Side-chain changes in a nanobody against an RHS repeat protein

The starting design is a 119-residue nanobody that lies across the strands and adjoining loops of its target, an RHS repeat domain-containing protein from Pasteurellaceae. Nothing here is measured: structures and binding effects alike are computational predictions.

Target sequence: MQNSDNPTACTTLCTAPDGTTTEFIRNQYGLLTEVKSTVGQRQQLEQFHYDPQHRLTEALDSEQRRIQLGYDDKDRLSRFTNGRGYQWQYGYNAQHKLSRINRPN

Starting design: QLQLVESGGGLVQPGGSLRLSCEASGSISNIFMTAWYRQAPGKQRELVATILTDGDTDYADSVKGRFTISRDNAKNTVYLQMNSLRPEDTAIYYCAALQFEGGPLRPHWGKGTPVTVSS

In silico complex, binder last:
Amino acid sequence: MQNSDNPTACTTLCTAPDGTTTEFIRNQYGLLTEVKSTVGQRQQLEQFHYDPQHRLTEALDSEQRRIQLGYDDKDRLSRFTNGRGYQWQYGYNAQHKLSRINRPN
Amino acid sequence: QLQLVESGGGLVQPGGSLRLSCEASGSISNIFMTAWYRQAPGKQRELVATILTDGDTDYADSVKGRFTISRDNAKNTVYLQMNSLRPEDTAIYYCAALQFEGGPLRPHWGKGTPVTVSS
Repeated sequence: MQNSDNPTACTTLCTAPDGTTTEFIRNQYGLLTEVKSTVGQRQQLEQFHYDPQHRLTEALDSEQRRIQLGYDDKDRLSRFTNGRGYQWQYGYNAQHKLSRINRPN
Repeated sequence: QLQLVESGGGLVQPGGSLRLSCEASGSISNIFMTAWYRQAPGKQRELVATILTDGDTDYADSVKGRFTISRDNAKNTVYLQMNSLRPEDTAIYYCAALQFEGGPLRPHWGKGTPVTVSS
């Protein structure tokens, strides 16, 4: 099995020096959908969900903390909810530059 | 594609310090969030620290006051300074990022760097 010294070249499996393995699982469009790690007999899973336009909308870690992402009509990130449930909102100017950040209180 | 490479792990005695680096290369623009995770033997992967593009940081309760996440934009590197290390900090530490790549955000994950805290 060929191990990659470059993390972005590892398409399915990376093995750490201590024997821990990590699998990078992609769908038919090449989008990362799962990161699965095996530590002893236990498996840990991070999951990534996409909408029909192939935009990342949700990430779940192995502790079921959820990151949620929303986009505006021009496919720009407009809403972000972190794993603690706090929300940011983003606005853009006519040049598509980030011009407003509404931070949670 | 965005590439993340962790470094700085190693063996250290309890009470010691290490600084982990996550160097980004390739398509490095529009990184929305960089995070450090860790996974100890037999344990679930744990979110350790995050830094958002606006500079907001957050930490797991288990590391608050001992660990600091920071970013050097000139070097395209995110650091995790780990002080007052304890045996329970022993884990493989992973860098992860969410990047806006001309379309939807994409997750990126490094291969990890091991940290061992023991006498």

Numbering is sequential along each chain, not an antibody scheme. The binder's Phe32 in CDR1 and Leu52 in CDR2 cover the target's aromatic patch of Phe80, Trp88 and Tyr90, while its Asp54 and Asp58 pair with target Arg103 and Arg84. In CDR3, Leu105 and Pro107 rest on a leucine-rich surface. The framework also takes part, notably through Arg45 and Trp109.

As a result of changing phenylalanine 100 to glutamine and leucine 105 to tryptophan, predicted affinity decreases. In the starting CDR3, Phe100 lies against target Asp75 and Arg76, and Leu105 sits among target Leu56, Leu69 and Leu77. The variant cannot be placed reliably, so neither change can be singled out.

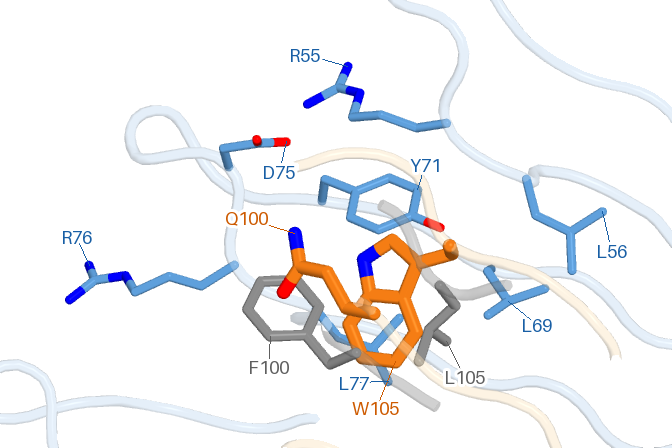
Leucine 105 to tryptophan and phenylalanine 100 to glutamine, with old side chains gray, new ones orange and target residues, including Leu69, Arg76 and Leu77, blue. Only one of the repeated predictions is pictured each time, with dashes for its possible hydrogen bonds; the description keeps to bonds found in a majority of the models.

A change is made to CDR3: proline 107 to methionine. The predicted outcome for binding is a decline. Proline rests on target Leu32 and Phe48, whereas methionine yields no dependable model of the complex. The rigid ring may help shape the loop for this surface.

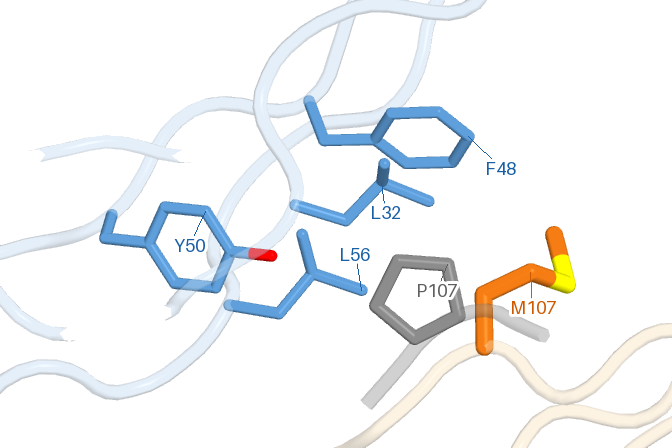
Proline 107 to methionine, beside target Leu32 and Phe48.

Consider threonine 53 to isoleucine, in CDR2. Relative to the running best, predicted affinity is raised. Neither residue touches the target consistently, so the effect may be indirect. Binder Asp56 gains a hydrogen bond to target Trp88 and a salt bridge to target Arg103, and binder Asp61 pairs with target Arg84, although some packing is lost elsewhere. Ile53 is carried forward.

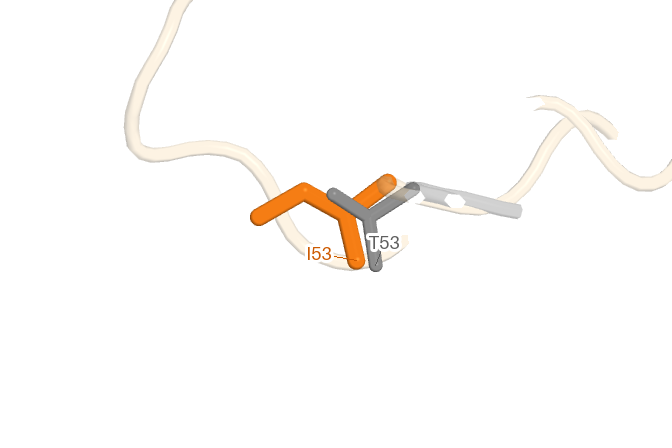
Threonine 53 to isoleucine, with no target residue close enough to draw.

With aspartate 58 changed to glutamine, computed affinity decreases. This CDR2 aspartate forms a salt bridge with target Arg84, while neutral glutamine finds no lasting partner. The backbone hydrogen bond from binder Tyr59 to that arginine also goes, suggesting that the charge holds Arg84 in place.

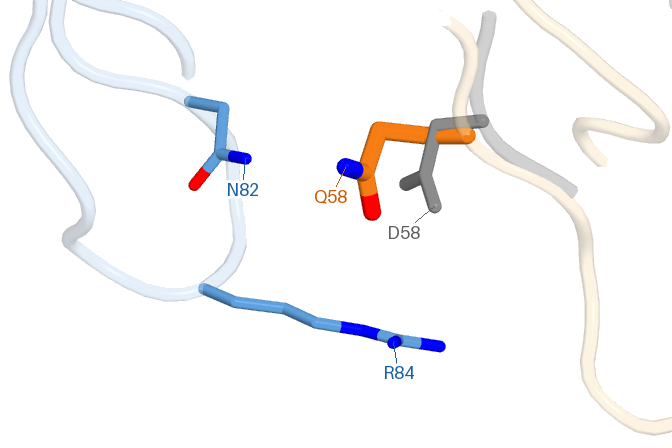
Aspartate 58 to glutamine, near target Asn82 and Arg84.

Two changes are made to CDR3: glycine 103 to serine and proline 104 to glycine. Predicted binding is essentially unchanged. Serine settles against target Arg55 and Asp75, where glycine only grazed the surface, but position 104 loosens its hold on target Arg55 and Tyr71. Gain and loss may cancel, and neither change is kept.

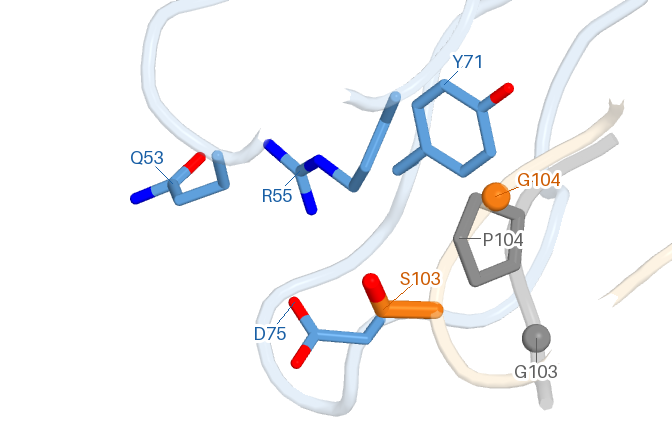
Glycine 103 to serine and proline 104 to glycine, near target Arg55, Tyr71 and Asp75.

Consider aspartate 58 to tyrosine. Modelled affinity falls far below that of the running best. No reliable binding arrangement emerges, but tyrosine cannot reproduce the salt bridge to target Arg84. Its bulk may explain why it costs more than glutamine.

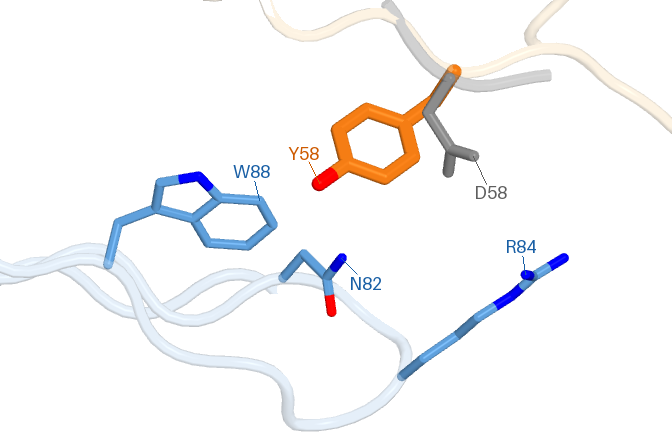
Aspartate 58 to tyrosine, near target Arg84 and Trp88.

As a result of changing aspartate 54 to asparagine and proline 104 to tyrosine, predicted affinity decreases. Asn54 still touches target Ile101 but lacks the charge to pair with target Arg103. Tyr104 keeps contact with target Arg55 and leaves target Tyr71, which also loses its hydrogen bond to the backbone of binder Leu105. Either change could be responsible.

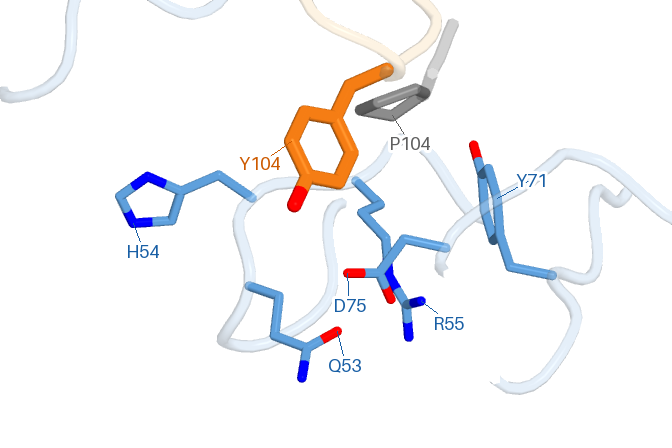
Proline 104 to tyrosine, near target Arg55 and Tyr71.

A change is made to CDR1: methionine 33 to serine. The computed outcome is a decline in binding. Methionine lies against target Phe80, and serine makes no persistent contact. A short polar side chain probably leaves that ring less well covered.

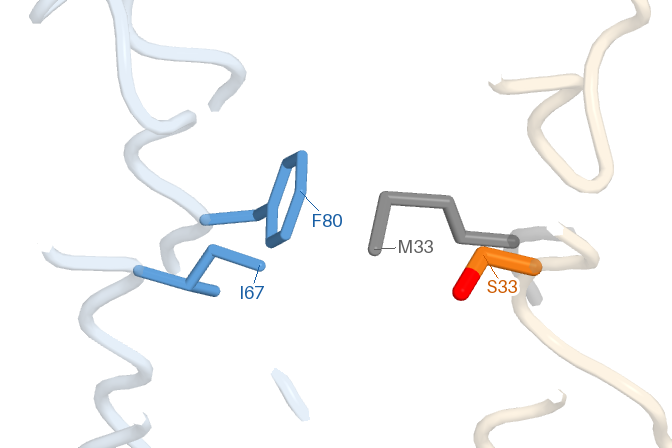
Methionine 33 to serine, beside target Ile67 and Phe80.

Consider phenylalanine 32 to methionine together with leucine 52 to phenylalanine. Predicted affinity is greatly lowered. In the running best, Phe32 meets target Leu77, Phe80 and Tyr90, and Leu52 meets target Phe80 and Trp88. The variant has no trustworthy placement. Both replacements are hydrophobic, so shape appears to matter here, though their separate effects are unknown.

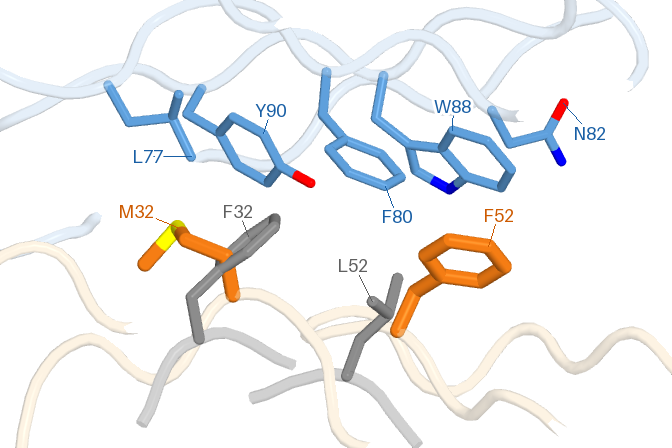
Phenylalanine 32 to methionine and leucine 52 to phenylalanine, near target Phe80, Trp88 and Tyr90.

With glycine 103 changed to histidine, modelled affinity decreases. Glycine skims target Tyr71, Asp75 and Leu77, while histidine brushes target Gln53, His54 and Arg55. The binder shifts, and its Met33 comes away from target Phe80. Accommodating the ring seems to cost packing elsewhere.

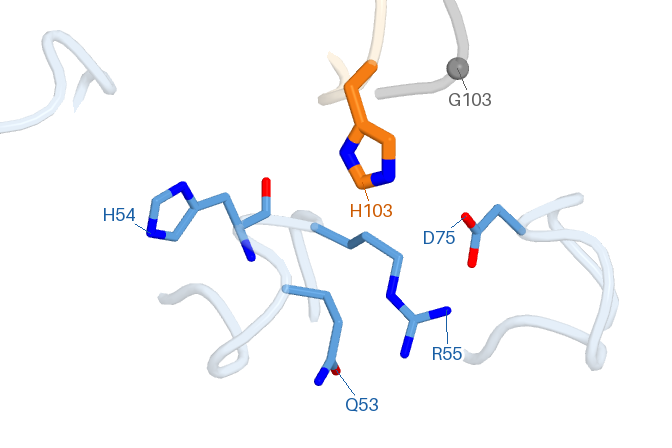
Glycine 103 to histidine, with the old binder laid onto the new pose, near target Gln53, His54 and Arg55.

A change is made to CDR1: methionine 33 to tyrosine. The predicted outcome for binding is a large improvement. Tyrosine keeps the contact with target Phe80 and extends to target Ile67. A broad ring spanning both hydrophobic residues plausibly outweighs losses elsewhere, including the hydrogen bond from binder Asp56 to target Trp88. Tyr33 joins Ile53 in the running best.

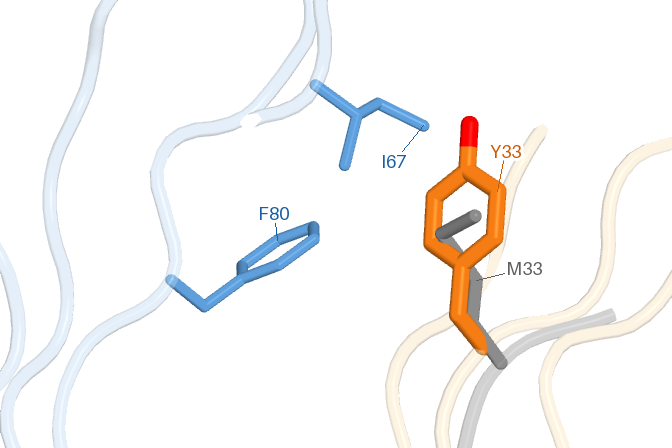
Methionine 33 to tyrosine, beside target Ile67 and Phe80.

Consider glutamate 101 to arginine, in CDR3. Relative to the running best, computed affinity is lowered. The charge is reversed, but neither side chain stays in touch with the target, and the contacts do not explain the result.

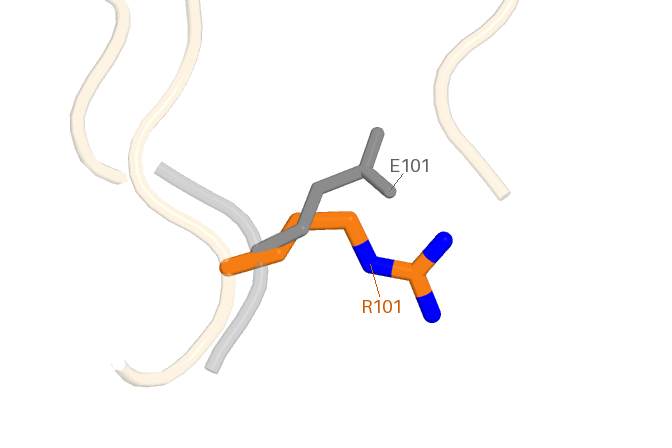
Glutamate 101 to arginine, with no target residue close enough to draw.

As a result of changing isoleucine 28 to valine, predicted affinity decreases sharply. Neither residue at this CDR1 position has a stable target partner. Elsewhere, binder Phe32 leaves target Phe80, binder Phe100 trades target Leu77 for Asp75, and CDR2 gains some packing. The loops may be resettling, but the size of the loss is unexplained.

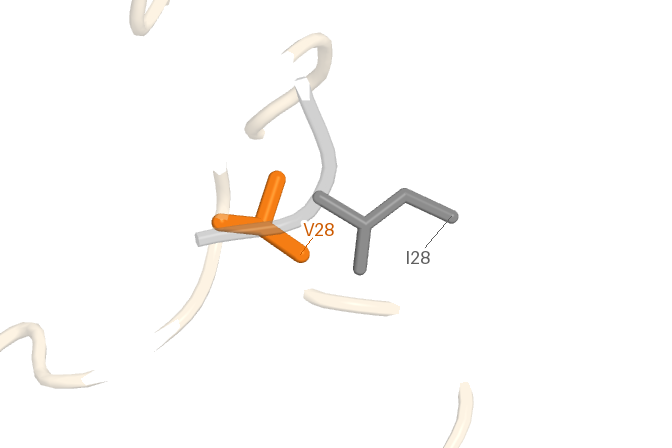
Isoleucine 28 to valine, with no target residue close enough to draw.

Two changes are made to the binder: isoleucine 28 to valine and phenylalanine 100 to serine. The predicted outcome is an improvement in binding. Val28 again has no regular contact, and Ser100 gives up phenylalanine's packing on target Leu77. As with valine alone, binder Ile53 and Asp54 reach target Leu98 and Ile101, and now binder Pro104 also meets target Asp75. Since valine alone fares badly, serine makes the difference in this setting, perhaps by giving CDR3 room to settle. Serine is not tested without valine, and both are carried forward.

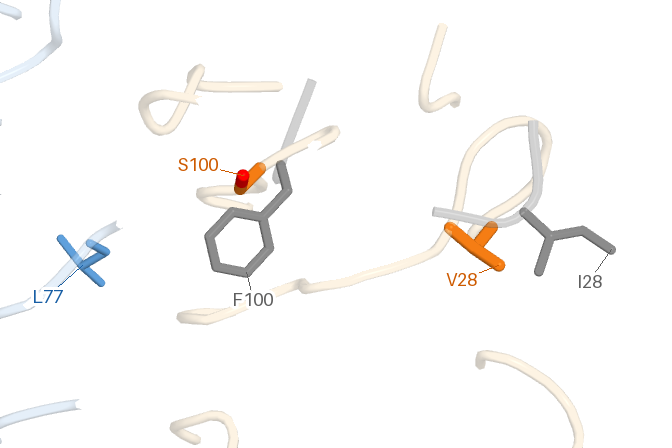
Phenylalanine 100 to serine and isoleucine 28 to valine, with target Leu77.

Consider proline 107 to isoleucine. Modelled affinity is lowered relative to the running best. Isoleucine retains target Phe48 but loses target Leu32, and binder Arg106 no longer hydrogen bonds to the backbone of target His54. Together with the methionine result, this suggests that hydrophobicity cannot replace proline's backbone geometry.

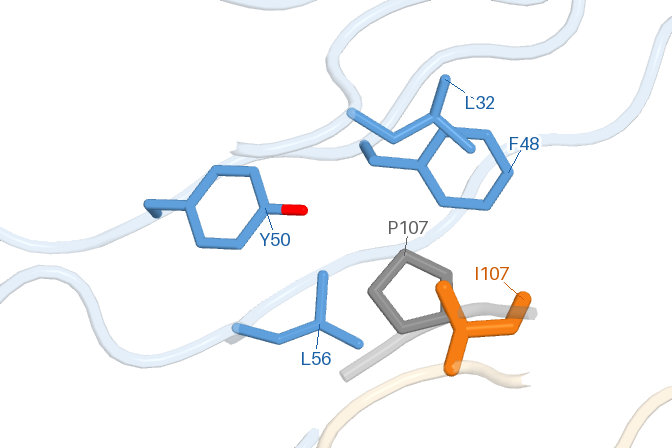
Proline 107 to isoleucine, beside target Leu32 and Phe48.

With leucine 105 changed to tryptophan on its own, predicted affinity drops steeply. Leucine fits against target Leu69 and Leu77 and makes a backbone hydrogen bond to target Tyr71. Tryptophan touches Tyr71 and Leu77 but loses Leu69 and the hydrogen bond, while binder Pro104 and Pro107 both lose packing. The indole is probably too large to let the loop sit down.

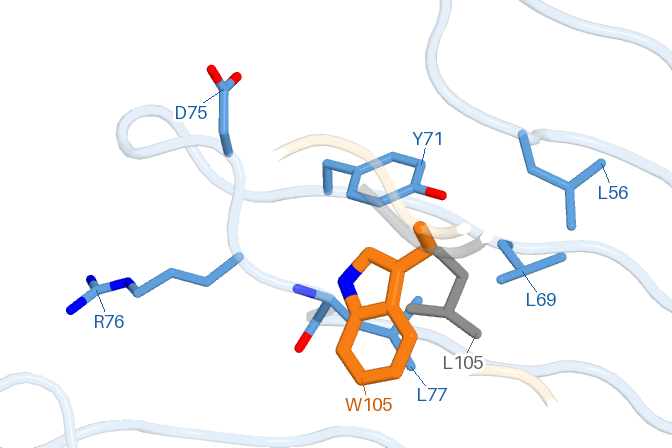
Leucine 105 to tryptophan, near target Leu69, Tyr71 and Leu77.

Two changes are made: tyrosine 33 to methionine and isoleucine 53 to phenylalanine. The computed outcome is a large decline in binding. Methionine only grazes target Ile67 and Phe80, which tyrosine covers. Phe53 keeps isoleucine's contacts with target Tyr90 and Leu98 and adds target Ile101. The earlier comparison at position 33 points to the lost ring as a likely cause, leaving the effect of Phe53 unresolved.

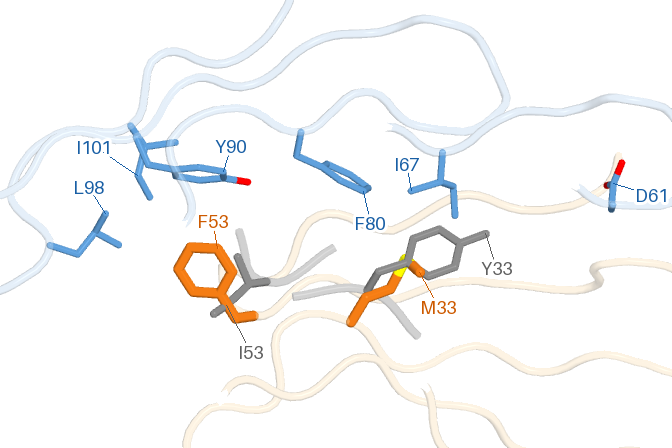
Isoleucine 53 to phenylalanine and tyrosine 33 to methionine, near target Ile67, Phe80, Tyr90 and Leu98.

Consider phenylalanine 32 to proline. Predicted affinity falls far below that of the running best. Phenylalanine spans target Leu77 and Tyr90, whereas proline reaches only Leu77, and binder Pro104 and Leu105 lose contacts too. Both the missing aromatic surface and a constrained CDR1 backbone could contribute.

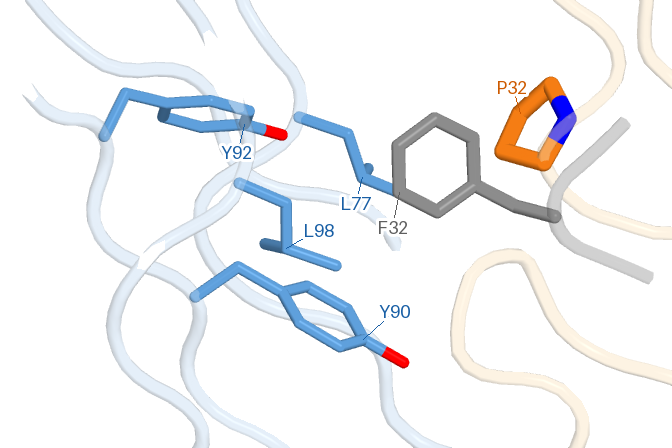
Phenylalanine 32 to proline, near target Leu77 and Tyr90.

With tyrosine 33 changed to phenylalanine, predicted affinity holds. Both rings lie against target Ile67 and Phe80, which suggests that the ring does the work and the hydroxyl adds little. The running best keeps tyrosine.

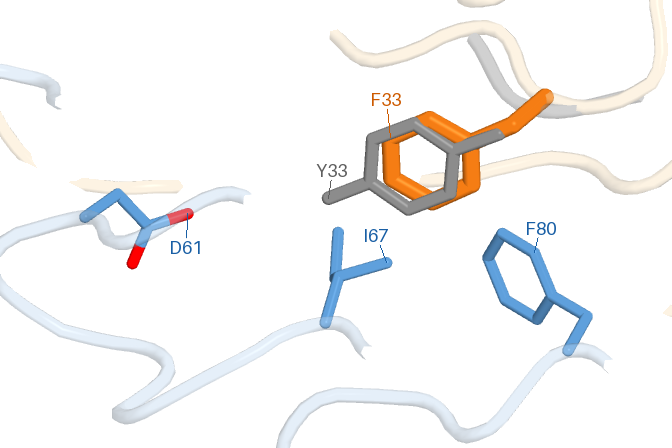
Tyrosine 33 to phenylalanine, near target Asp61, Ile67 and Phe80.

The best design overall carries Val28, Tyr33, Ile53 and Ser100. It is predicted to bind far better than the start, and its interface is modelled with confidence.

Final design: QLQLVESGGGLVQPGGSLRLSCEASGSVSNIFYTAWYRQAPGKQRELVATILIDGDTDYADSVKGRFTISRDNAKNTVYLQMNSLRPEDTAIYYCAALQSEGGPLRPHWGKGTPVTVSS

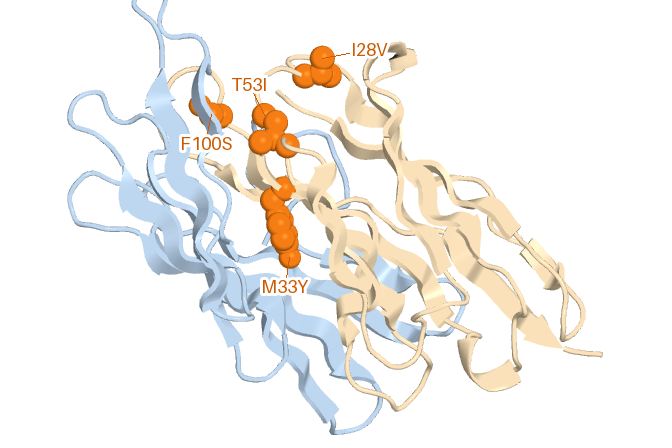
The whole final complex, with the target pale blue, the binder pale orange and side chains that differ from the start as orange spheres.

For this target, the predictions favor close hydrophobic fit flanked by acidic side chains. On the binder, that means tyrosine or phenylalanine at 33 over target Ile67 and Phe80, and phenylalanine at 32 against target Leu77 and Tyr90. Isoleucine is preferred to threonine at 53, beside Leu52, which is never varied alone. Aspartate at 58 suits target Arg84, and aspartate at 54 probably suits target Arg103, though that evidence comes from a paired change. In CDR3, the models favor Leu105 against target Leu69 and Leu77, and Pro107 against target Leu32 and Phe48. The binder's framework contacts through Arg45 and Trp109 remain untested.

The predictions argue against removing the charge at binder position 58, placing serine at 33 or proline at 32, replacing Pro107, or introducing arginine at 101, histidine at 103 or tryptophan at 105. They favor Val28 only in the company of Ser100, so those positions are best judged together even though neither holds a lasting contact with the target.